# A Nanobody Against a Helix and Strand of a UPF0102 Protein

The surface this nanobody covered was made mainly of one face of a helix and a neighbouring strand, together with the loop leading into that strand. It belonged to the UPF0102 protein SAMN05443377_101215 from Propionibacteriaceae.

The target sequence was: MATVSTVVTGRMGEDAAVGYLRGLGWQILARNWRCPAGELDVIAREPGGGHDDTVVFVEVKLRTGVGFGDPLEAITAAKMRHLRRCAASWLAANGPVSAIRIDAIGITKLPGRMPLMRHVRGLT

The starting nanobody was: QLQLVESGGGLVQAGGSMRLSCAASGSISGYSFGWHRQAPGKQRELVAAIPGEVIYLDDSVKGRFTISRDNTKNTVYLQMNSLKVEDTAVYYCARYDSPYGPLSYWGQGTQVTVSS

Predicted starting complex, target first:
Amino acid sequence: MATVSTVVTGRMGEDAAVGYLRGLGWQILARNWRCPAGELDVIAREPGGGHDDTVVFVEVKLRTGVGFGDPLEAITAAKMRHLRRCAASWLAANGPVSAIRIDAIGITKLPGRMPLMRHVRGLT
Amino acid sequence: QLQLVESGGGLVQAGGSMRLSCAASGSISGYSFGWHRQAPGKQRELVAAIPGEVIYLDDSVKGRFTISRDNTKNTVYLQMNSLKVEDTAVYYCARYDSPYGPLSYWGQGTQVTVSS
């Protein structure tokens, strides 16, 4: 019971993130792209608005329950290292690009409220 | 062919409130929606969205605006409180093609003017 609910919630969170990014005018290049170092949740192209486009690697995190902190606090140094390694793998397979960035999208679900999304541009 | 019609705009004093409605000519169940705005001389920007069942609010409106939907009335709402002069813009409702499609449908827009 709980396992099915958790999987559905995670998929709904990533779907919502994709819908949001497309609402910004971004192009989704890939989802759940895997490499030996791990997995990239969403890979997208942000239009440059008259400049070169940016390829953005987006980590999506969902947090539920009471008394928890920012969902993006779960992006540890170890996780960032894995994201950078996977991004490098993607670039090796897909050729050079003008610019890259790593972003995070956090979704917070509190009891009795609709989930709220936050987008942090440029994790370092 | 889906049509989106915005209503509820107009003139309001700073600090006031206003509710925009986006009436769809067909079912909105299962689709994601957004409110965008375009101020004079500026590019259209996403202000609020309800992708699936998740709410996004731009930082400039967080705590002041609320997005909601009523699937039984095929209507999406934007409640705007504590309005500021910089909120002056044409507000557009938009639907994303379900569930991962591009933005495919736009309303004609409704003017919101906030006077000091």

All structures and outcomes here were computed predictions, and real binding may differ. Residues were numbered sequentially along each chain, not by an antibody scheme. Each candidate was built on the running best and compared with it.

## The tyrosines of CDR2 and CDR3

The first candidate, Tyr100→Trp in CDR3, underperformed the starting design in silico by a wide margin. The binder's tyrosine had rested against target Asp15 and Arg31 and hydrogen-bonded to Asp15, with a backbone hydrogen bond to target Arg22. With tryptophan, no reliable complex was predicted. The larger ring, which lacks a hydroxyl, may have fitted this polar patch poorly.

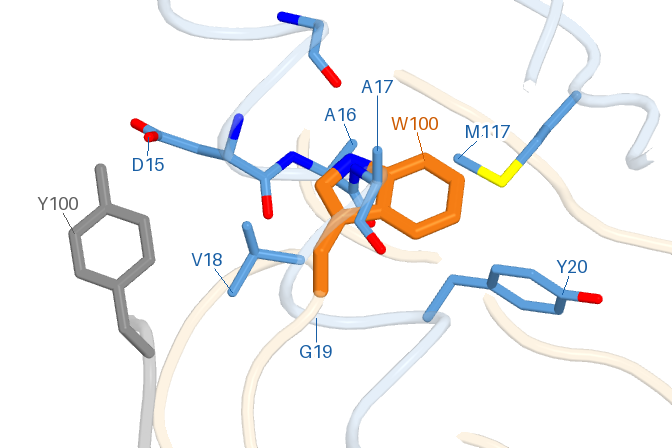
Tyr100→Trp is laid onto the earlier pose near target Asp15, Ala16 and Gly19, with the old side chain gray, the new one orange and target residues blue. These views use one predicted model apiece and draw its polar contacts as dashes; some don't hold up in repeat predictions, and the text doesn't count them.

In CDR2, Tyr56→Met also underperformed heavily. The binder's ring had lain against target Tyr20 and Met117, bridging helix and strand, and without it the nanobody could not be placed with confidence. Methionine is hydrophobic but flexible, so it may have been a poor substitute for a flat aromatic face.

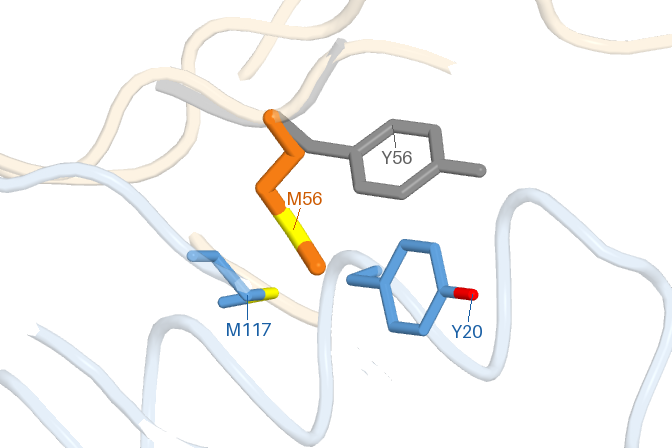
Tyr56→Met is overlaid on the earlier pose beside target Tyr20 and Met117.

Next came Tyr56→Ile/Leu103→Asn, which fell far below the running best in silico. It removed the same ring and put a polar amide where the CDR3 leucine had touched target Gly23. The resulting pose was uncertain, and either loss of nonpolar surface could have been responsible.

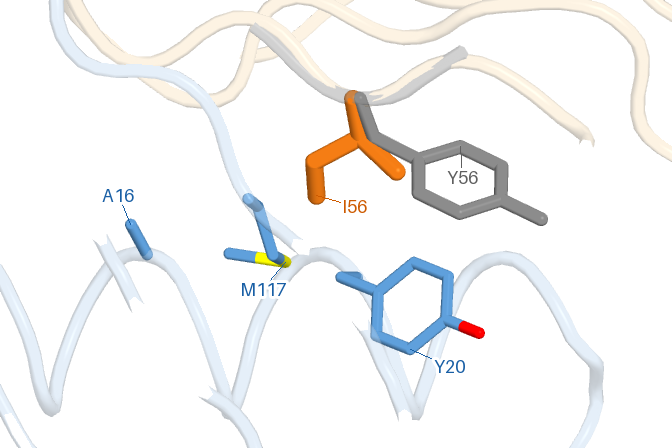
Tyr56→Ile is shown on the earlier pose with target Ala16, Tyr20 and Met117.

The Tyr100→Phe candidate greatly underperformed. Phenylalanine kept the ring and gave up only the hydroxyl, yet no dependable binding mode emerged. This suggested that the hydroxyl mattered, plausibly through its hydrogen bond to target Asp15 in the starting complex.

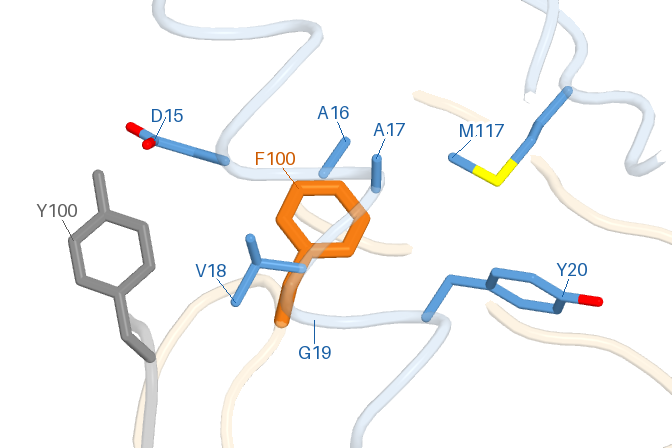
Tyr100→Phe is superimposed on the earlier pose near target Asp15, Ala16 and Val18.

With Glu53→Leu/Tyr56→Trp, the design again underperformed severely. Binder Glu53 in CDR2 had only grazed target Met114 and Pro115, whereas Tyr56 had sat against target Tyr20 and Met117. The new contacts could not be trusted. Tryptophan may have been too broad for that space, but its effect could not be separated from the loss of the glutamate.

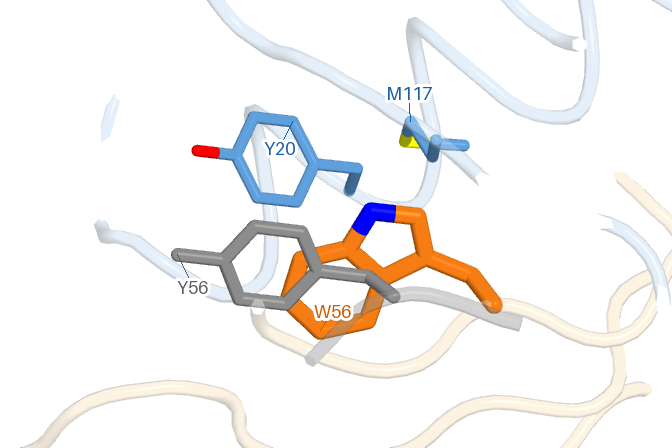
Tyr56→Trp appears beside target Tyr20 and Met117.

Editing both tyrosines, as Tyr56→Ile/Tyr100→Asp, gave a candidate that underperformed by a long way in silico. Both aromatic contacts were removed, and no convincing complex remained. Aspartate would also have brought a negative charge near target Asp15, although this pairing could not establish repulsion as the cause.

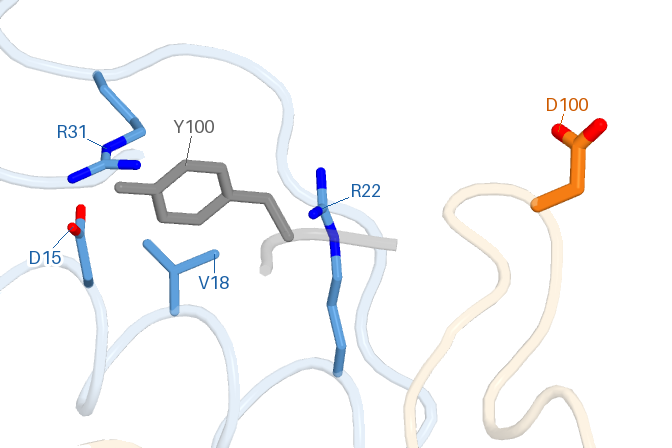
Tyr100→Asp is laid onto the earlier pose among target Asp15, Val18, Arg22 and Arg31.

Further along CDR3, Gly101→Trp/Pro102→Asp sharply underperformed the running best. Both original residues had only brushed target Arg22, yet replacing them left the nanobody without a clear position. Glycine permits unusual backbone angles and proline restricts them, so the pair may have shaped the loop carrying binder Tyr100. The bulk of tryptophan was another possible cause.

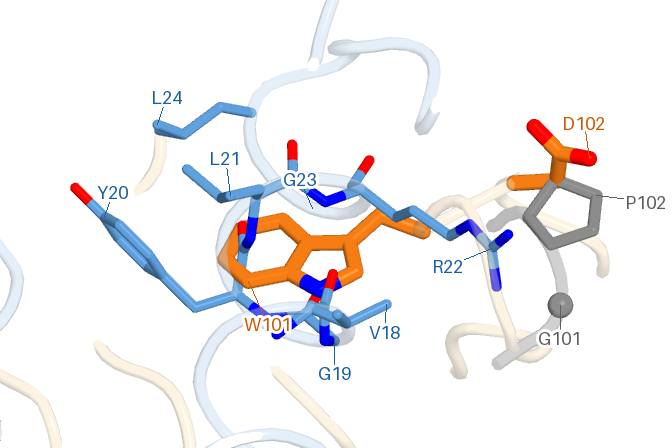
Gly101→Trp/Pro102→Asp is overlaid on the earlier pose along the target helix from Val18 to Leu24.

On its own, Tyr56→Val underperformed by a large margin, and its predicted pose was unreliable. Valine is short and branches close to the backbone, so it probably could not span target Tyr20 and Met117 as the ring had. The starting design remained the running best.

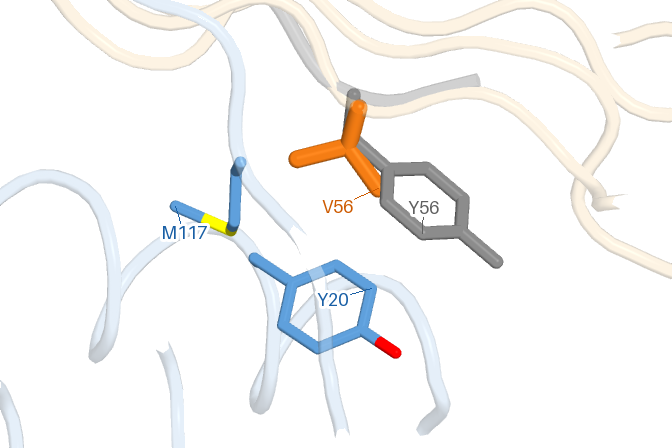
Tyr56→Val is set on the earlier pose next to target Tyr20 and Met117.

## CDR2 against the helix face

The Pro51→Trp candidate underperformed badly in silico. The binder's proline had touched target Ala16, while tryptophan yielded no credible arrangement of the two proteins. Small residues such as target Ala16 and Gly19 leave room on a helix surface, but the fused rings may have needed more than was available.

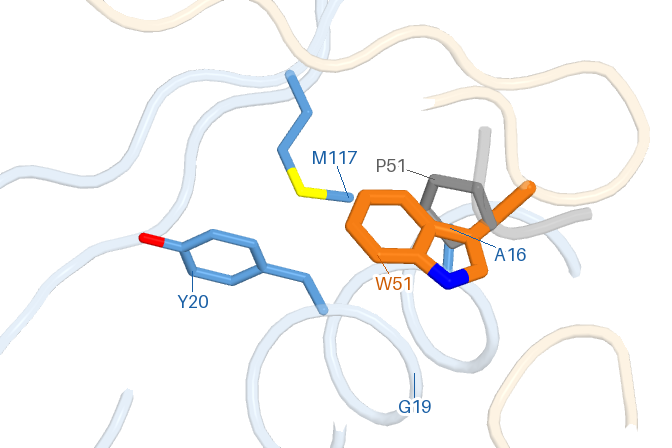
Pro51→Trp is shown with target Ala16, Gly19, Tyr20 and Met117.

The Pro51→Phe candidate outperformed the running best in silico and took its place. Phenylalanine kept the contact with target Ala16 and reached on to Gly19 and Tyr20. A single ring seemed to cover nonpolar surface that proline had left open, without the bulk of tryptophan.

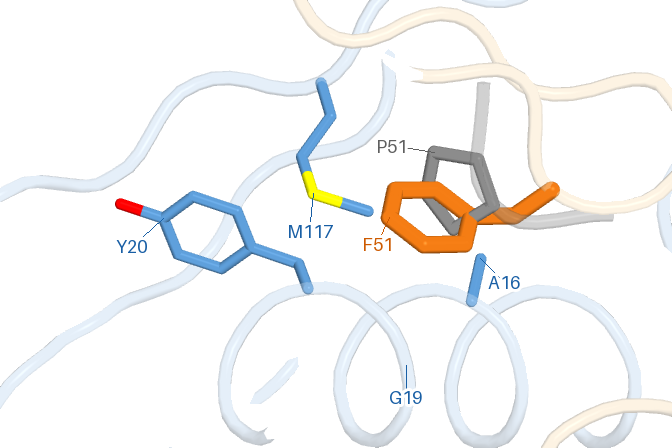
Pro51→Phe is shown with target Ala16, Gly19, Tyr20 and Met117.

## CDR2 along the strand edge

Built on the Phe51 design, Glu53→Ser underperformed and was set aside. Glutamate had made glancing contact with target Met114 and Pro115, and serine did the same while also skimming Met12. These contacts did not explain the drop.

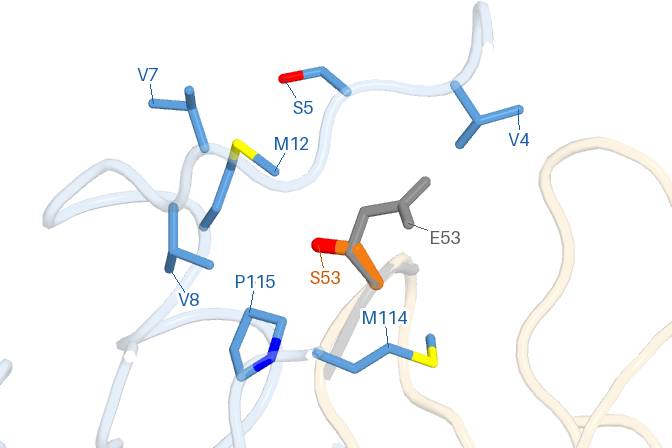
Glu53→Ser appears near target Ser5, Met12, Met114 and Pro115.

Ile55→Pro underperformed drastically. The binder's isoleucine had leaned on target Met114 and Leu116, while its backbone hydrogen-bonded to the backbones of target Pro115 and Met117. Proline has no amide hydrogen to donate and fits poorly into a strand. It probably broke that pairing, which would explain why no settled pose was found.

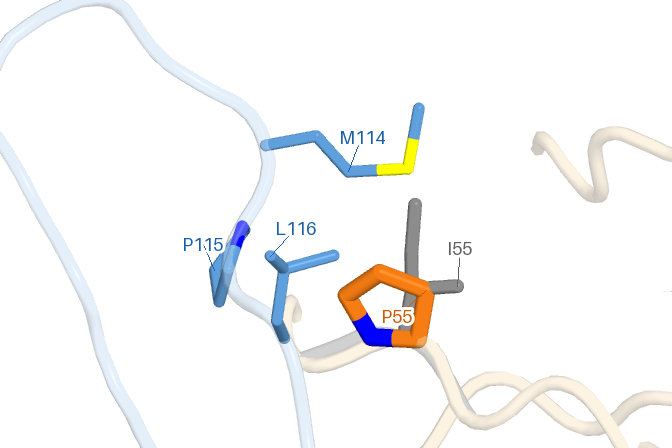
Ile55→Pro is drawn beside target Met114, Pro115 and Leu116.

At the same position, Ile55→Leu outperformed the running best in silico and was carried forward with Phe51. Leucine preserved the backbone hydrogen bonds and the contact with target Met114, though it no longer lay against Leu116. The intact pairing was consistent with the edit being tolerated, but the contacts gave no clear reason for a gain.

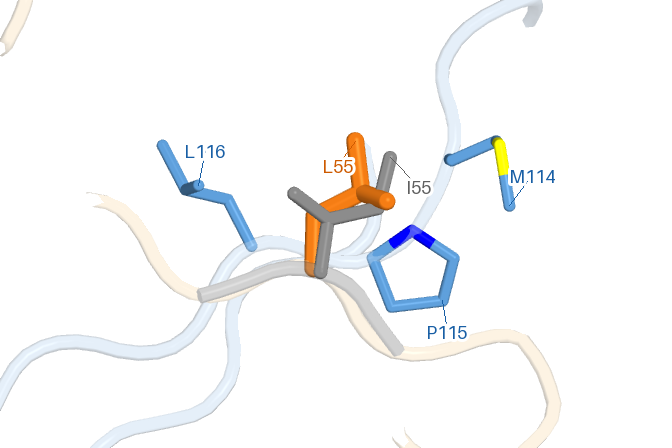
Ile55→Leu is drawn beside target Met114, Pro115 and Leu116.

One residue earlier, Val54→Ser markedly underperformed this new running best. The binder's valine had nestled among target Ala16, Ile107, Pro115 and Met117, where helix and strand met. With serine, the prediction gave no trustworthy complex. A small polar side chain would likely have underfilled this hydrophobic hollow and buried a hydroxyl without a partner.

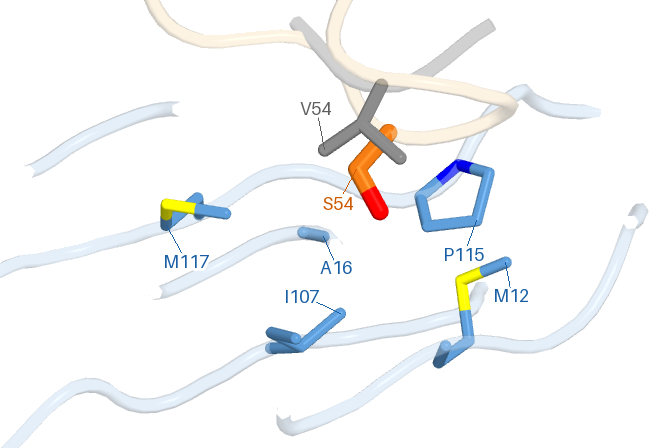
Val54→Ser is shown among target Met12, Ala16, Ile107, Pro115 and Met117.

## Both loops around the helix

Back in CDR3, Tyr100→Arg underperformed by a wide margin in silico. In the running best, the tyrosine lay against target Asp15 and Ala16 and made a backbone hydrogen bond to Arg22. Arginine retained that bond but lost the packing, and it placed its positive charge near target Arg31. Repulsion and lost ring contacts probably both contributed.

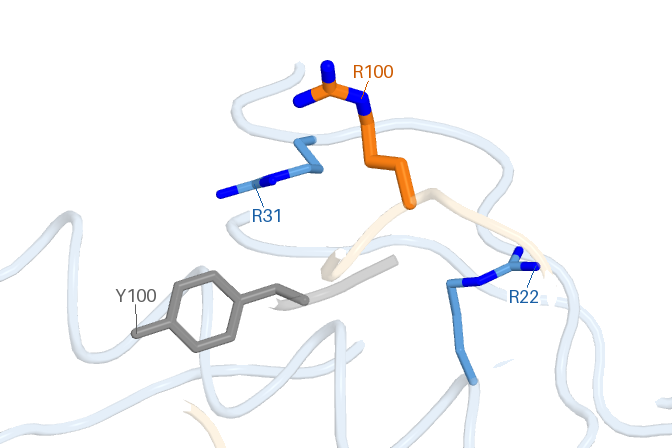
Tyr100→Arg is shown near target Arg22 and Arg31, with the old binder laid onto the new pose.

The CDR2 edit Tyr56→Leu left the design far behind the running best in silico. By this stage the tyrosine's steady partner was target Tyr20, and leucine produced no well-defined complex. As with methionine and valine, hydrophobic character alone seemed unable to replace the tyrosine.

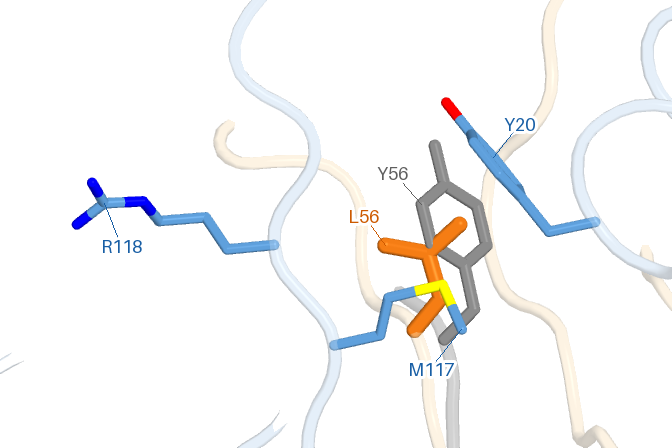
Tyr56→Leu appears with target Tyr20, Met117 and Arg118.

Spanning both loops, Phe51→Ile/Tyr96→Ala outperformed in silico and became the running best. Isoleucine covered target Ala16, Gly19 and Tyr20 just as phenylalanine had, so those contacts did not require a ring. In CDR3, Tyr96 had rested on target Gly19 and Gly23, while alanine made no lasting contact. Meanwhile, binder Leu103 regained the contact with target Gly23 seen in the starting design. The smaller side chains may have let the loops settle onto the helix, but neither edit could be credited alone.

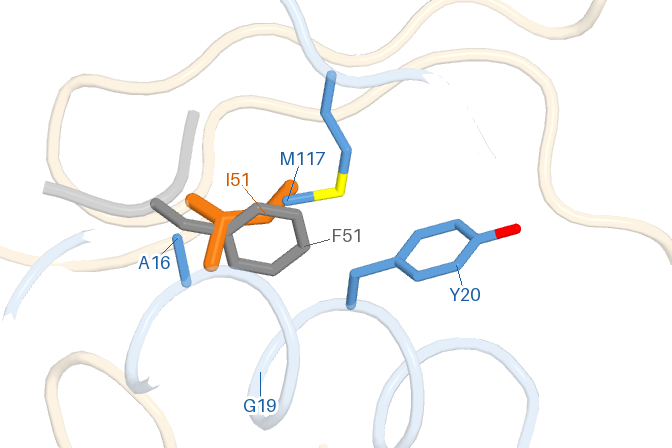
Phe51→Ile is shown with target Ala16, Gly19, Tyr20 and Met117.

On that background, Tyr56→Ser underperformed heavily. The tyrosine had still been lying against target Tyr20, and with serine the nanobody's placement became uncertain. Serine offered a hydroxyl but neither the reach nor the flat surface, which again pointed to the importance of the ring.

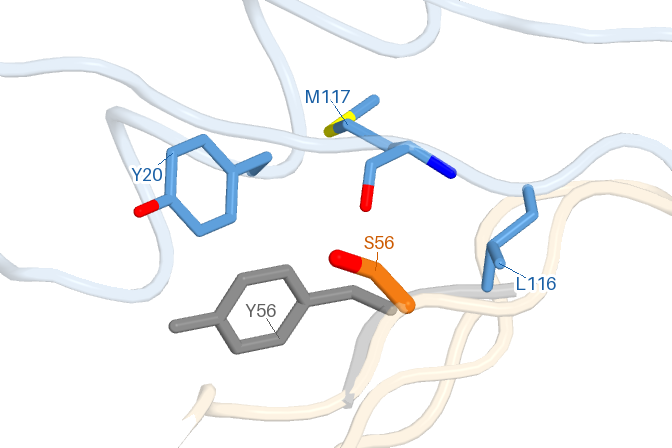
Tyr56→Ser is overlaid on the earlier pose near target Tyr20, Leu116 and Met117.

In CDR3, Pro102→Asp greatly underperformed the running best in silico. The binder's proline now sat against target Arg22. Aspartate might have been expected to form a salt bridge there, but no reliable complex was predicted. The proline's packing, or its hold on the loop's shape, was probably worth more than an opposite charge.

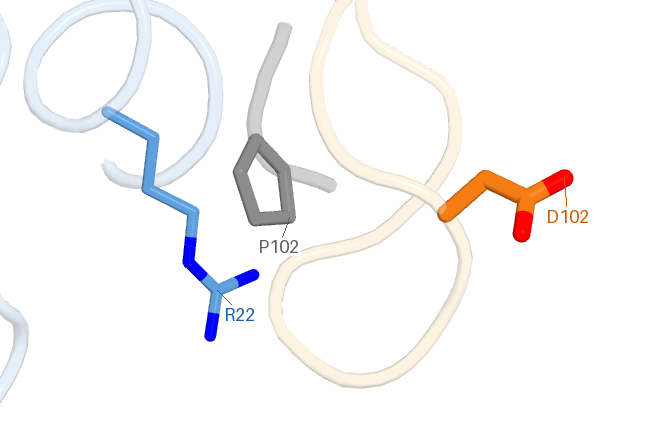
Pro102→Asp is laid onto the earlier pose beside target Arg22.

## The interface as a whole

The best design overall carried Pro51→Ile/Ile55→Leu/Tyr96→Ala relative to the start. It far outperformed the starting nanobody in silico, and its interface was predicted with confidence.

Its sequence was: QLQLVESGGGLVQAGGSMRLSCAASGSISGYSFGWHRQAPGKQRELVAAIIGEVLYLDDSVKGRFTISRDNTKNTVYLQMNSLKVEDTAVYYCARADSPYGPLSYWGQGTQVTVSS

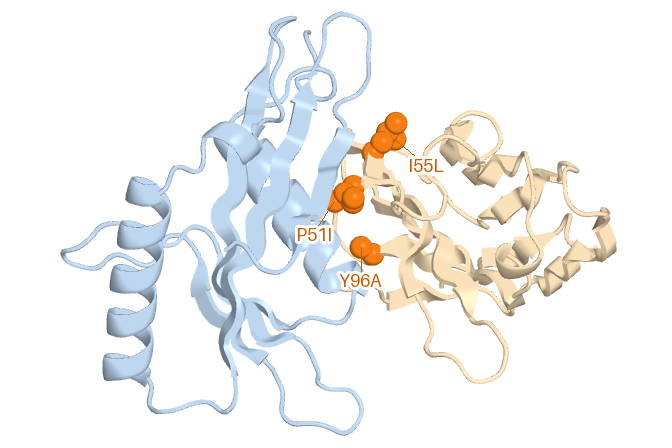
The whole final complex shows the target in pale blue and the binder in pale orange, with side chains that differ from the start as orange spheres.

Along the target's strand, the predictions favored a binder whose backbone at position 55 paired with target Pro115 and Met117. Leucine did best there, and proline was the residue to avoid. Next to it, a compact hydrophobic valine at position 54 was strongly preferred to serine. Binder Glu53, which ended up against target Ser5, also fared better than serine, for unclear reasons.

On the helix, the predictions favored a hydrophobic side chain at binder position 51 that reached target Ala16, Gly19 and Tyr20, meaning isoleucine or phenylalanine but not tryptophan. Alanine sufficed at position 96, at least alongside Ile51. Binder Leu103 covered target Gly23, and the untested framework residue Leu46 covered target Tyr20 and Leu24.

The predictions also consistently favored keeping binder Tyr56 against target Tyr20, binder Tyr100 beside target Asp15, and binder Pro102 against target Arg22. They argued against aliphatic or small polar replacements at position 56, other rings or a positive charge at position 100, and aspartate in place of the proline at position 102.